The target was a Clostridium protein containing an Activator of Hsp90 ATPase homologue 1/2-like C-terminal domain: MVYAKASALIEKQIEQVYEFVLNGENLKLWKHNIYNVKNTSGEPVDVGTVFSQEIRIPTGRIINADFKIIECEKNKKVAFEVLKGPYKPIGIYSLESIDNKTRVTFTMQEEVEMNEKTKAHIENVVNTIHGLKLYLEANK

The starting design was a 63-residue minibinder: SLKKVRLAMKFFERYGVPPKDLKKERKKIRKNFKELAKEEGMENLITFEEFYKLLEKATEGAQ

The site comprised the target's Trp30, Lys31 and His32, together with a helical stretch bearing His130, Gly131, Leu134 and Tyr135. The binder met it mainly through helices 1 and 4. All structures and binding effects described here, however believable, were computed and not measured. Each trial was compared with the reference, the best design up to that point.

## Trial 1

Replacing binder Lys57 with Ala was predicted to diminish binding. In helix 4, the lysine had grazed target Lys133 and Glu137, whereas alanine reached only Lys133. A weak attraction to the acidic Glu137 may have been lost.

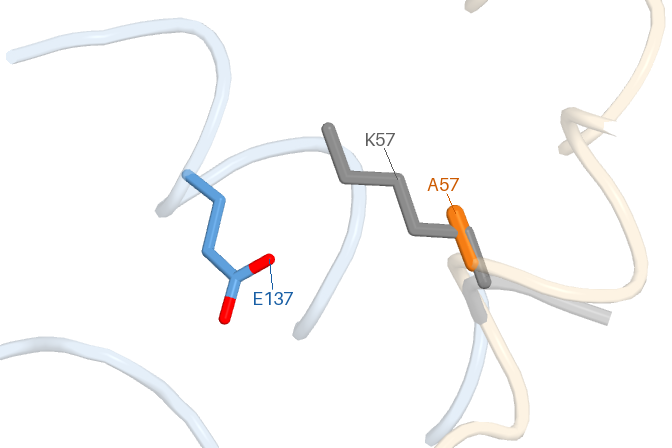
Lys57 to Ala near target Glu137, with the old side chain gray, the new one orange and target residues blue. The close-ups each come from a single predicted structure, whose polar contacts are dashed; the discussion ignores those that don't recur across predictions.

## Trial 2

With Phe12 to Ser and Thr59 to His, predicted affinity fell sharply. Phe12, in helix 1, had packed against target His130; serine found no stable partner. His59, in helix 4, kept threonine's contact with His130. Losing the nonpolar ring was a plausible cause, although the replacements were not separated.

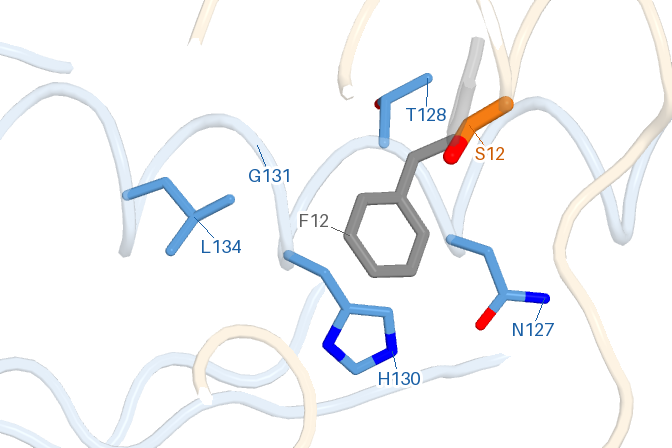
Phe12 to Ser beside target His130, Gly131 and Leu134.

## Trial 3

Glu13 to Leu, in helix 1, was expected to enhance affinity and entered the reference. Leucine gave up a hydrogen bond to the backbone of target His32, but still packed against Lys31 and His32 and added Asn33. Binder Arg6 also gained contact with target His32, and binder Phe12 with target Leu134. Nonpolar packing here probably outweighed a hydrogen bond that required partly burying a charge.

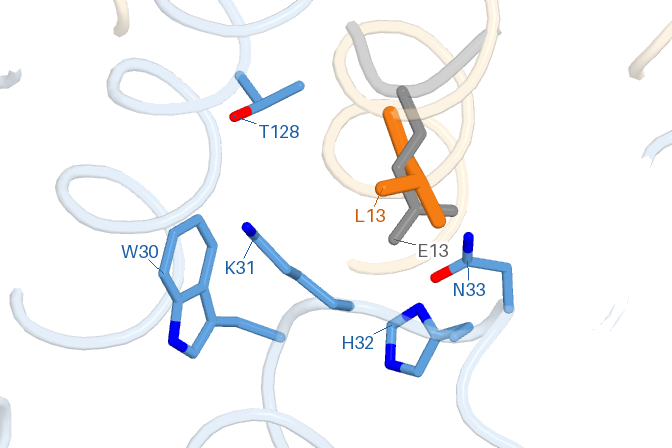
Glu13 to Leu beside target Lys31, His32 and Asn33.

## Trial 4

When Met9 to Leu was combined with Val17 to Thr, the modelled interface deteriorated greatly. From helix 1, Met9 had contacted target Trp30, His32, Gly131 and Tyr135; leucine retained only Trp30 and Gly131. In the following loop, threonine kept valine's faint contact with target Asn127 but not with His130. Either replacement could have contributed.

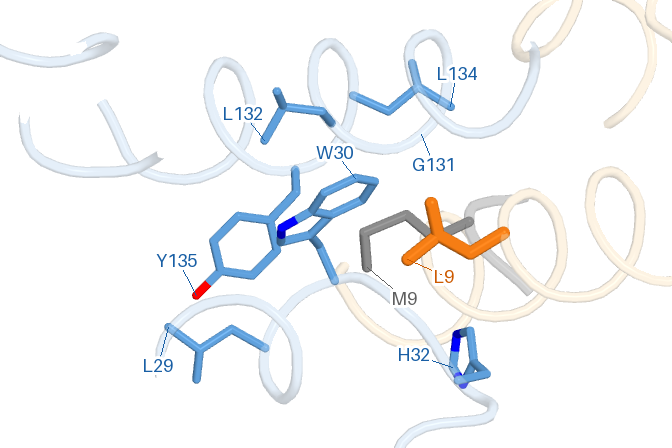
Met9 to Leu among target Trp30, His32, Gly131 and Tyr135.

## Trial 5

Glu60 to Asp, in the loop after helix 4, was predicted to diminish binding substantially. Both acids merely brushed target Leu9 and Lys133, so local contacts offered no explanation. Farther away, binder Met9 lost target His32 and Tyr135 while gaining Thr128, suggesting that helix 1 sat differently.

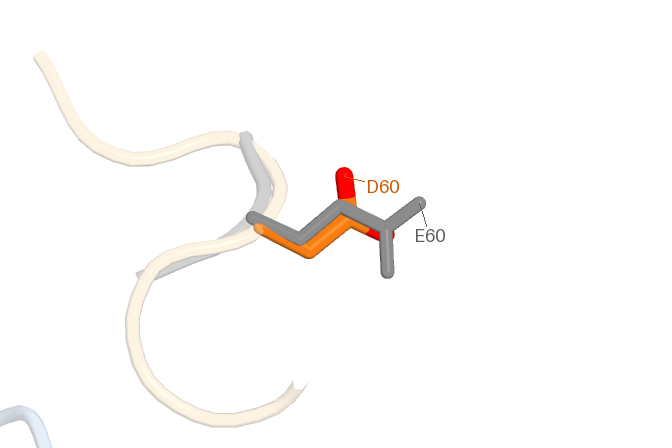
Glu60 to Asp, with no target residue near enough to be drawn.

## Trial 6

Arg6 to Lys left predicted binding essentially unchanged, and the reference kept arginine. Lysine preserved the positive charge in helix 1 but lost arginine's packing against target His32, a contact that apparently mattered little.

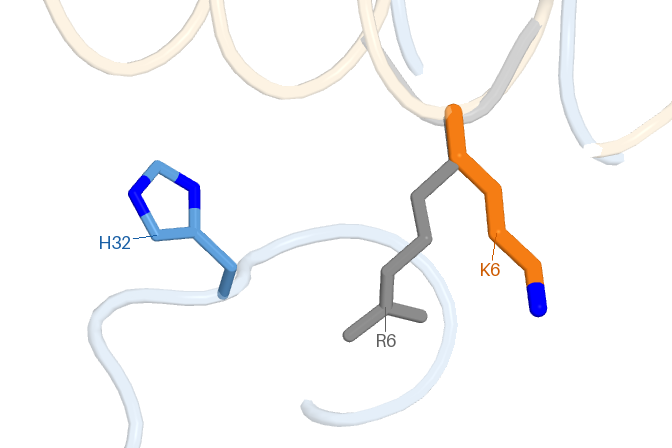
Arg6 to Lys near target His32.

## Trial 7

Met9 to Leu, now alone, was expected to reduce affinity greatly. Leucine reached target Trp30, His32 and Gly131 but missed Tyr135. Binder Leu13, Pro18 and Pro19 also lost contacts, despite gains at Val17 and Lys57. Since both side chains are hydrophobic, methionine's longer, unbranched shape probably suited this aromatic patch better.

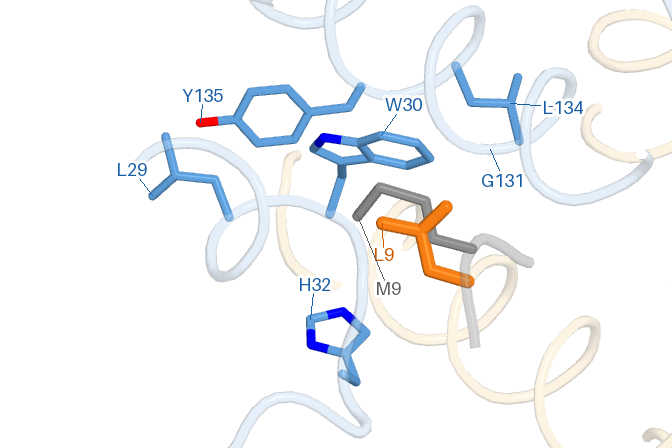
Met9 to Leu beside target Trp30, His32 and Tyr135.

## Trial 8

Together, Lys20 to Gln and Ala58 to Gly were predicted to boost binding, and both passed into the reference. Position 20, in helix 2, had no lasting target contact either way. In helix 4, Ala58 had packed against target His130 and Leu134; glycine instead made a backbone hydrogen bond to His130, while binder Lys57 settled against Leu134. Removing the methyl group may have allowed a closer approach, but neither replacement was tested alone.

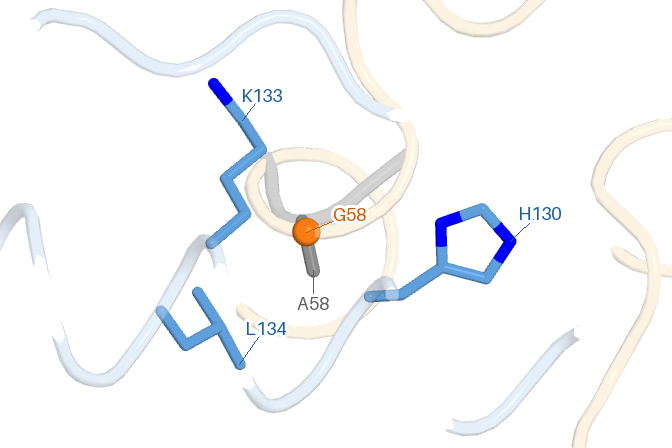
Ala58 to Gly beside target His130, Lys133 and Leu134.

## Trial 9

Predicted binding was severely reduced by Lys10 to Ile with Gly58 to Leu. Binder Lys10, in helix 1, had rested on target His32, and Gly58 had hydrogen-bonded to target His130. The variant could not be placed reliably, so its contacts were unknown. Leucine may have crowded position 58, though isoleucine could also have been responsible.

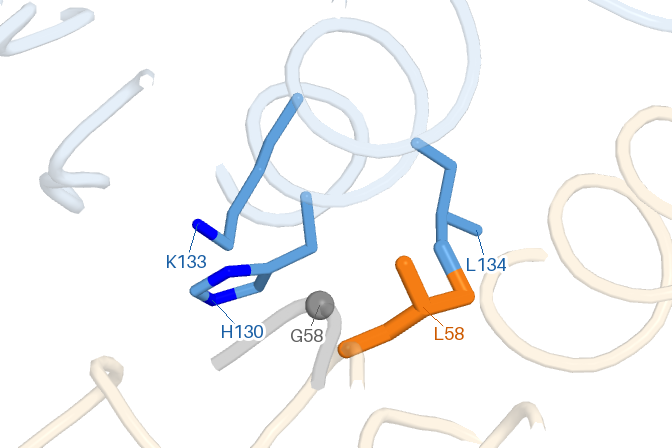
Gly58 to Leu near target His130, Lys133 and Leu134.

## Trial 10

The modelled interface deteriorated markedly with Met9 to Trp and Phe12 to Thr, and the binder shifted. Tryptophan left target Trp30, His32 and Gly131, packing instead against Leu134, Tyr135 and Ala138 and hydrogen-bonding to the Leu29 backbone. Where Phe12 had packed against target His130, Gly131 and Leu134, threonine only skimmed the surface. Enlarging one side chain while shrinking its neighbor probably spoiled the fit of helix 1.

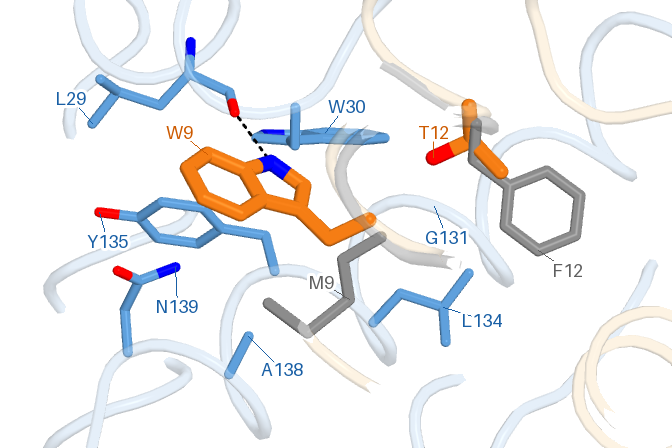
Met9 to Trp and Phe12 to Thr near target Trp30, Leu134 and Tyr135, with the old binder laid onto the new pose.

## Trial 11

Predicted affinity rose with Leu2 to Phe, which was carried into the reference. At the start of helix 1, leucine had made no consistent contact, whereas phenylalanine packed against target Tyr135 and Ala138. The larger ring presumably extended the hydrophobic interface to this edge of the site.

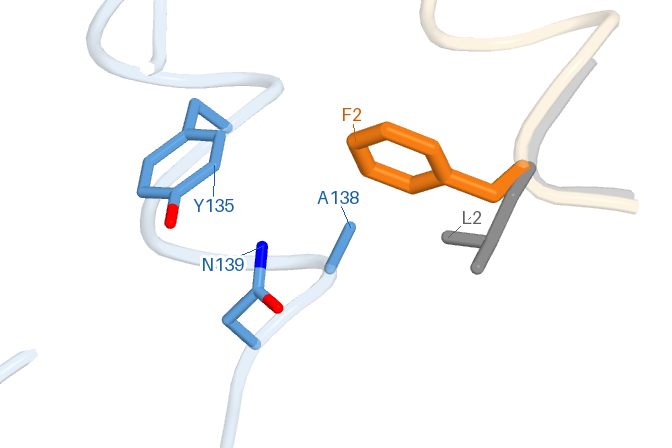
Leu2 to Phe beside target Tyr135, Ala138 and Asn139.

## Trial 12

Tyr15 to Val, at the end of helix 1, was expected to reduce affinity considerably. Both residues made only glancing contact with target Asn124, which did not account for the effect. Binder Arg14 gained a backbone hydrogen bond to Asn124, while binder Pro18 lost target Asn127. Tyrosine may therefore have helped position the adjoining loop.

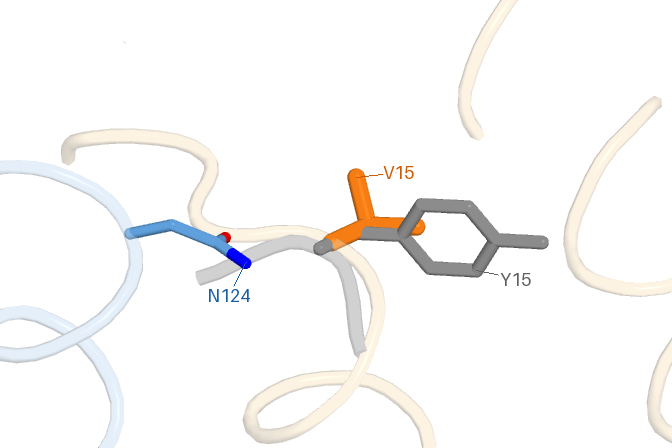
Tyr15 to Val near target Asn124.

## Trial 13

With Phe12 to Tyr, predicted binding was reduced. Both rings packed against target His130, Gly131 and Leu134, so no lost contact explained the decline. The added hydroxyl may have been costly to bury against this helix.

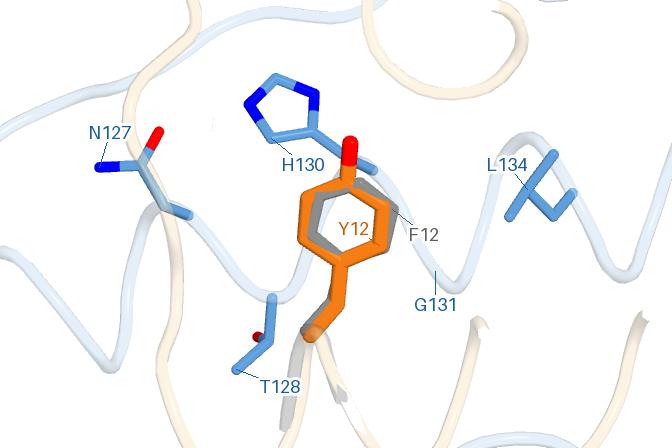
Phe12 to Tyr against target His130, Gly131 and Leu134.

## Trial 14

Arg6 to Asn made no appreciable difference to predicted affinity and was not retained. Asparagine packed against target His32, as arginine had, and added a hydrogen bond to it. That bond may simply have replaced one to water, bringing no net benefit.

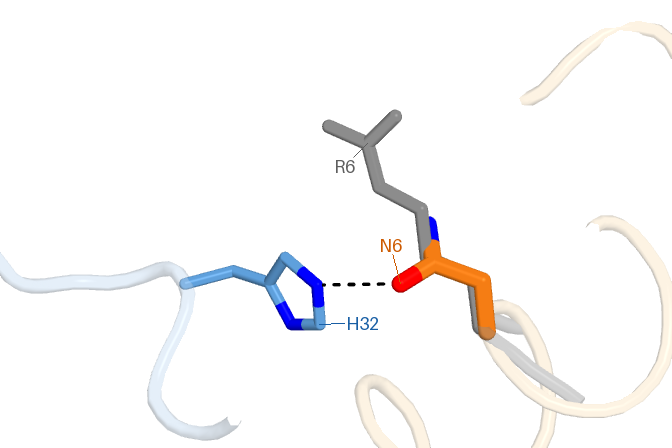
Arg6 to Asn beside target His32.

## Trial 15

Predicted affinity fell steeply with Phe12 to Asn. The smaller, polar side chain kept target His130 and Gly131 but lost Leu134, and a new contact between binder Val5 and target Ala138 did not compensate. Together with the milder decline for tyrosine, this suggested that both size and nonpolar character mattered.

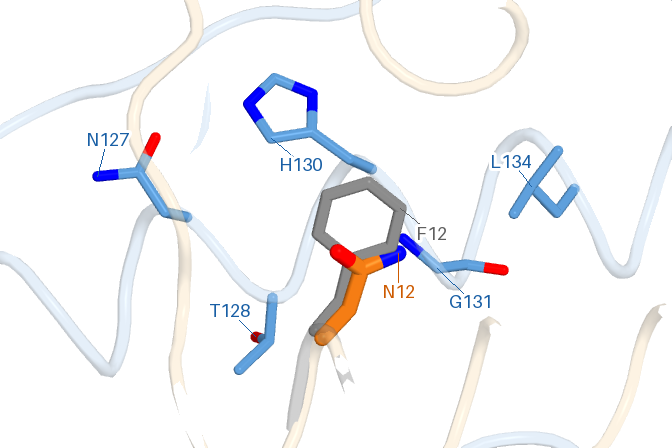
Phe12 to Asn near target His130, Gly131 and Leu134.

## Trial 16

Tyr15 to His with Gly16 to Ala was predicted to diminish binding greatly. Both positions had been only lightly engaged; now each made a backbone hydrogen bond to target Asn124, and Ala16, in the loop, packed against Glu123 and Asn124. However, binder Phe12 lost target Gly131, and binder Pro18 lost target Asn127. The new contacts may have come at the expense of neighboring packing, though neither replacement could be singled out.

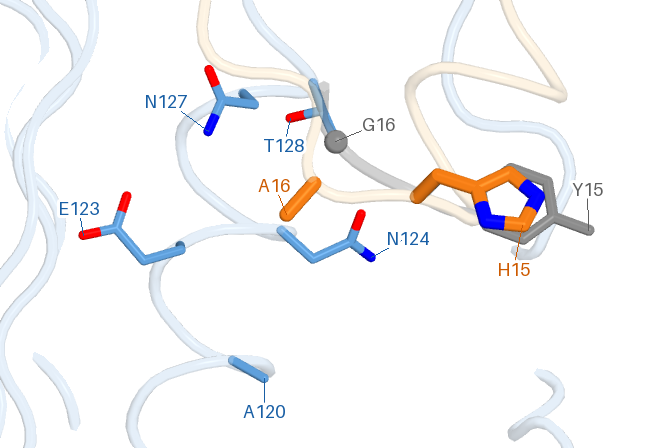
Tyr15 to His and Gly16 to Ala near target Glu123, Asn124 and Asn127.

## Trial 17

Glu60 to Asp, repeated on the current reference, left predicted binding about the same and was not adopted. Either acid again just grazed target Leu9 and Lys133, but this time no contacts changed elsewhere. The large loss in trial 5 thus seemed to reflect the earlier background, or variability in the prediction, more than a need for glutamate.

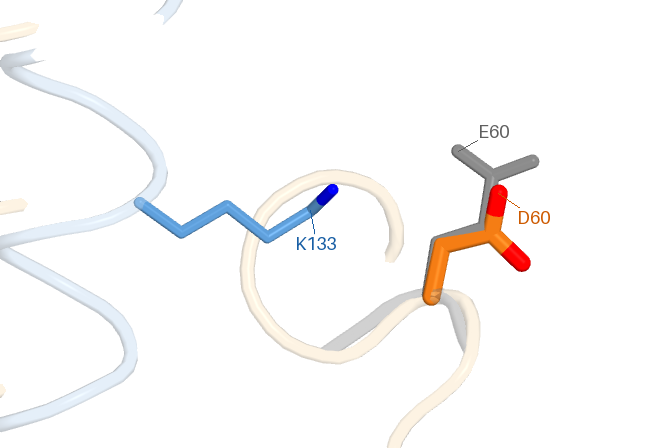
Glu60 to Asp near target Lys133.

## What the predictions favored

The best design combined Leu2 to Phe, Glu13 to Leu, Lys20 to Gln and Ala58 to Gly, and its predicted binding was greatly improved over the start: SFKKVRLAMKFFLRYGVPPQDLKKERKKIRKNFKELAKEEGMENLITFEEFYKLLEKGTEGAQ

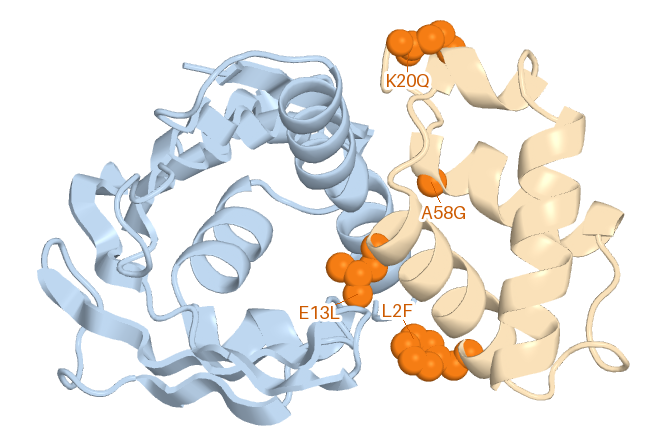
The final complex, with the target pale blue, the binder pale orange and side chains differing from the start as orange spheres.

The predictions favored a nonpolar face on binder helix 1, with each side chain matched to its patch. Phe2 covered target Tyr135 and Ala138; the flexible Met9 spanned target Trp30, His32, Gly131 and Tyr135; Phe12 lay on target His130, Gly131 and Leu134; and Leu13 packed against target Lys31 to Asn33. In helix 4, the preferred arrangement had Lys57 against target Leu134 and the backbone of Gly58 bonded to target His130. Binder position 6 tolerated different polar residues.

The predictions disfavored leucine at binder position 9, polar groups at 12, alanine at 57 and valine in place of Tyr15. Bulk at 9 or 58 and changes to Gly16 also warranted caution, although these were tested only in pairs. Overall, close-fitting nonpolar side chains were predicted to serve this target better than extra hydrogen bonds alone.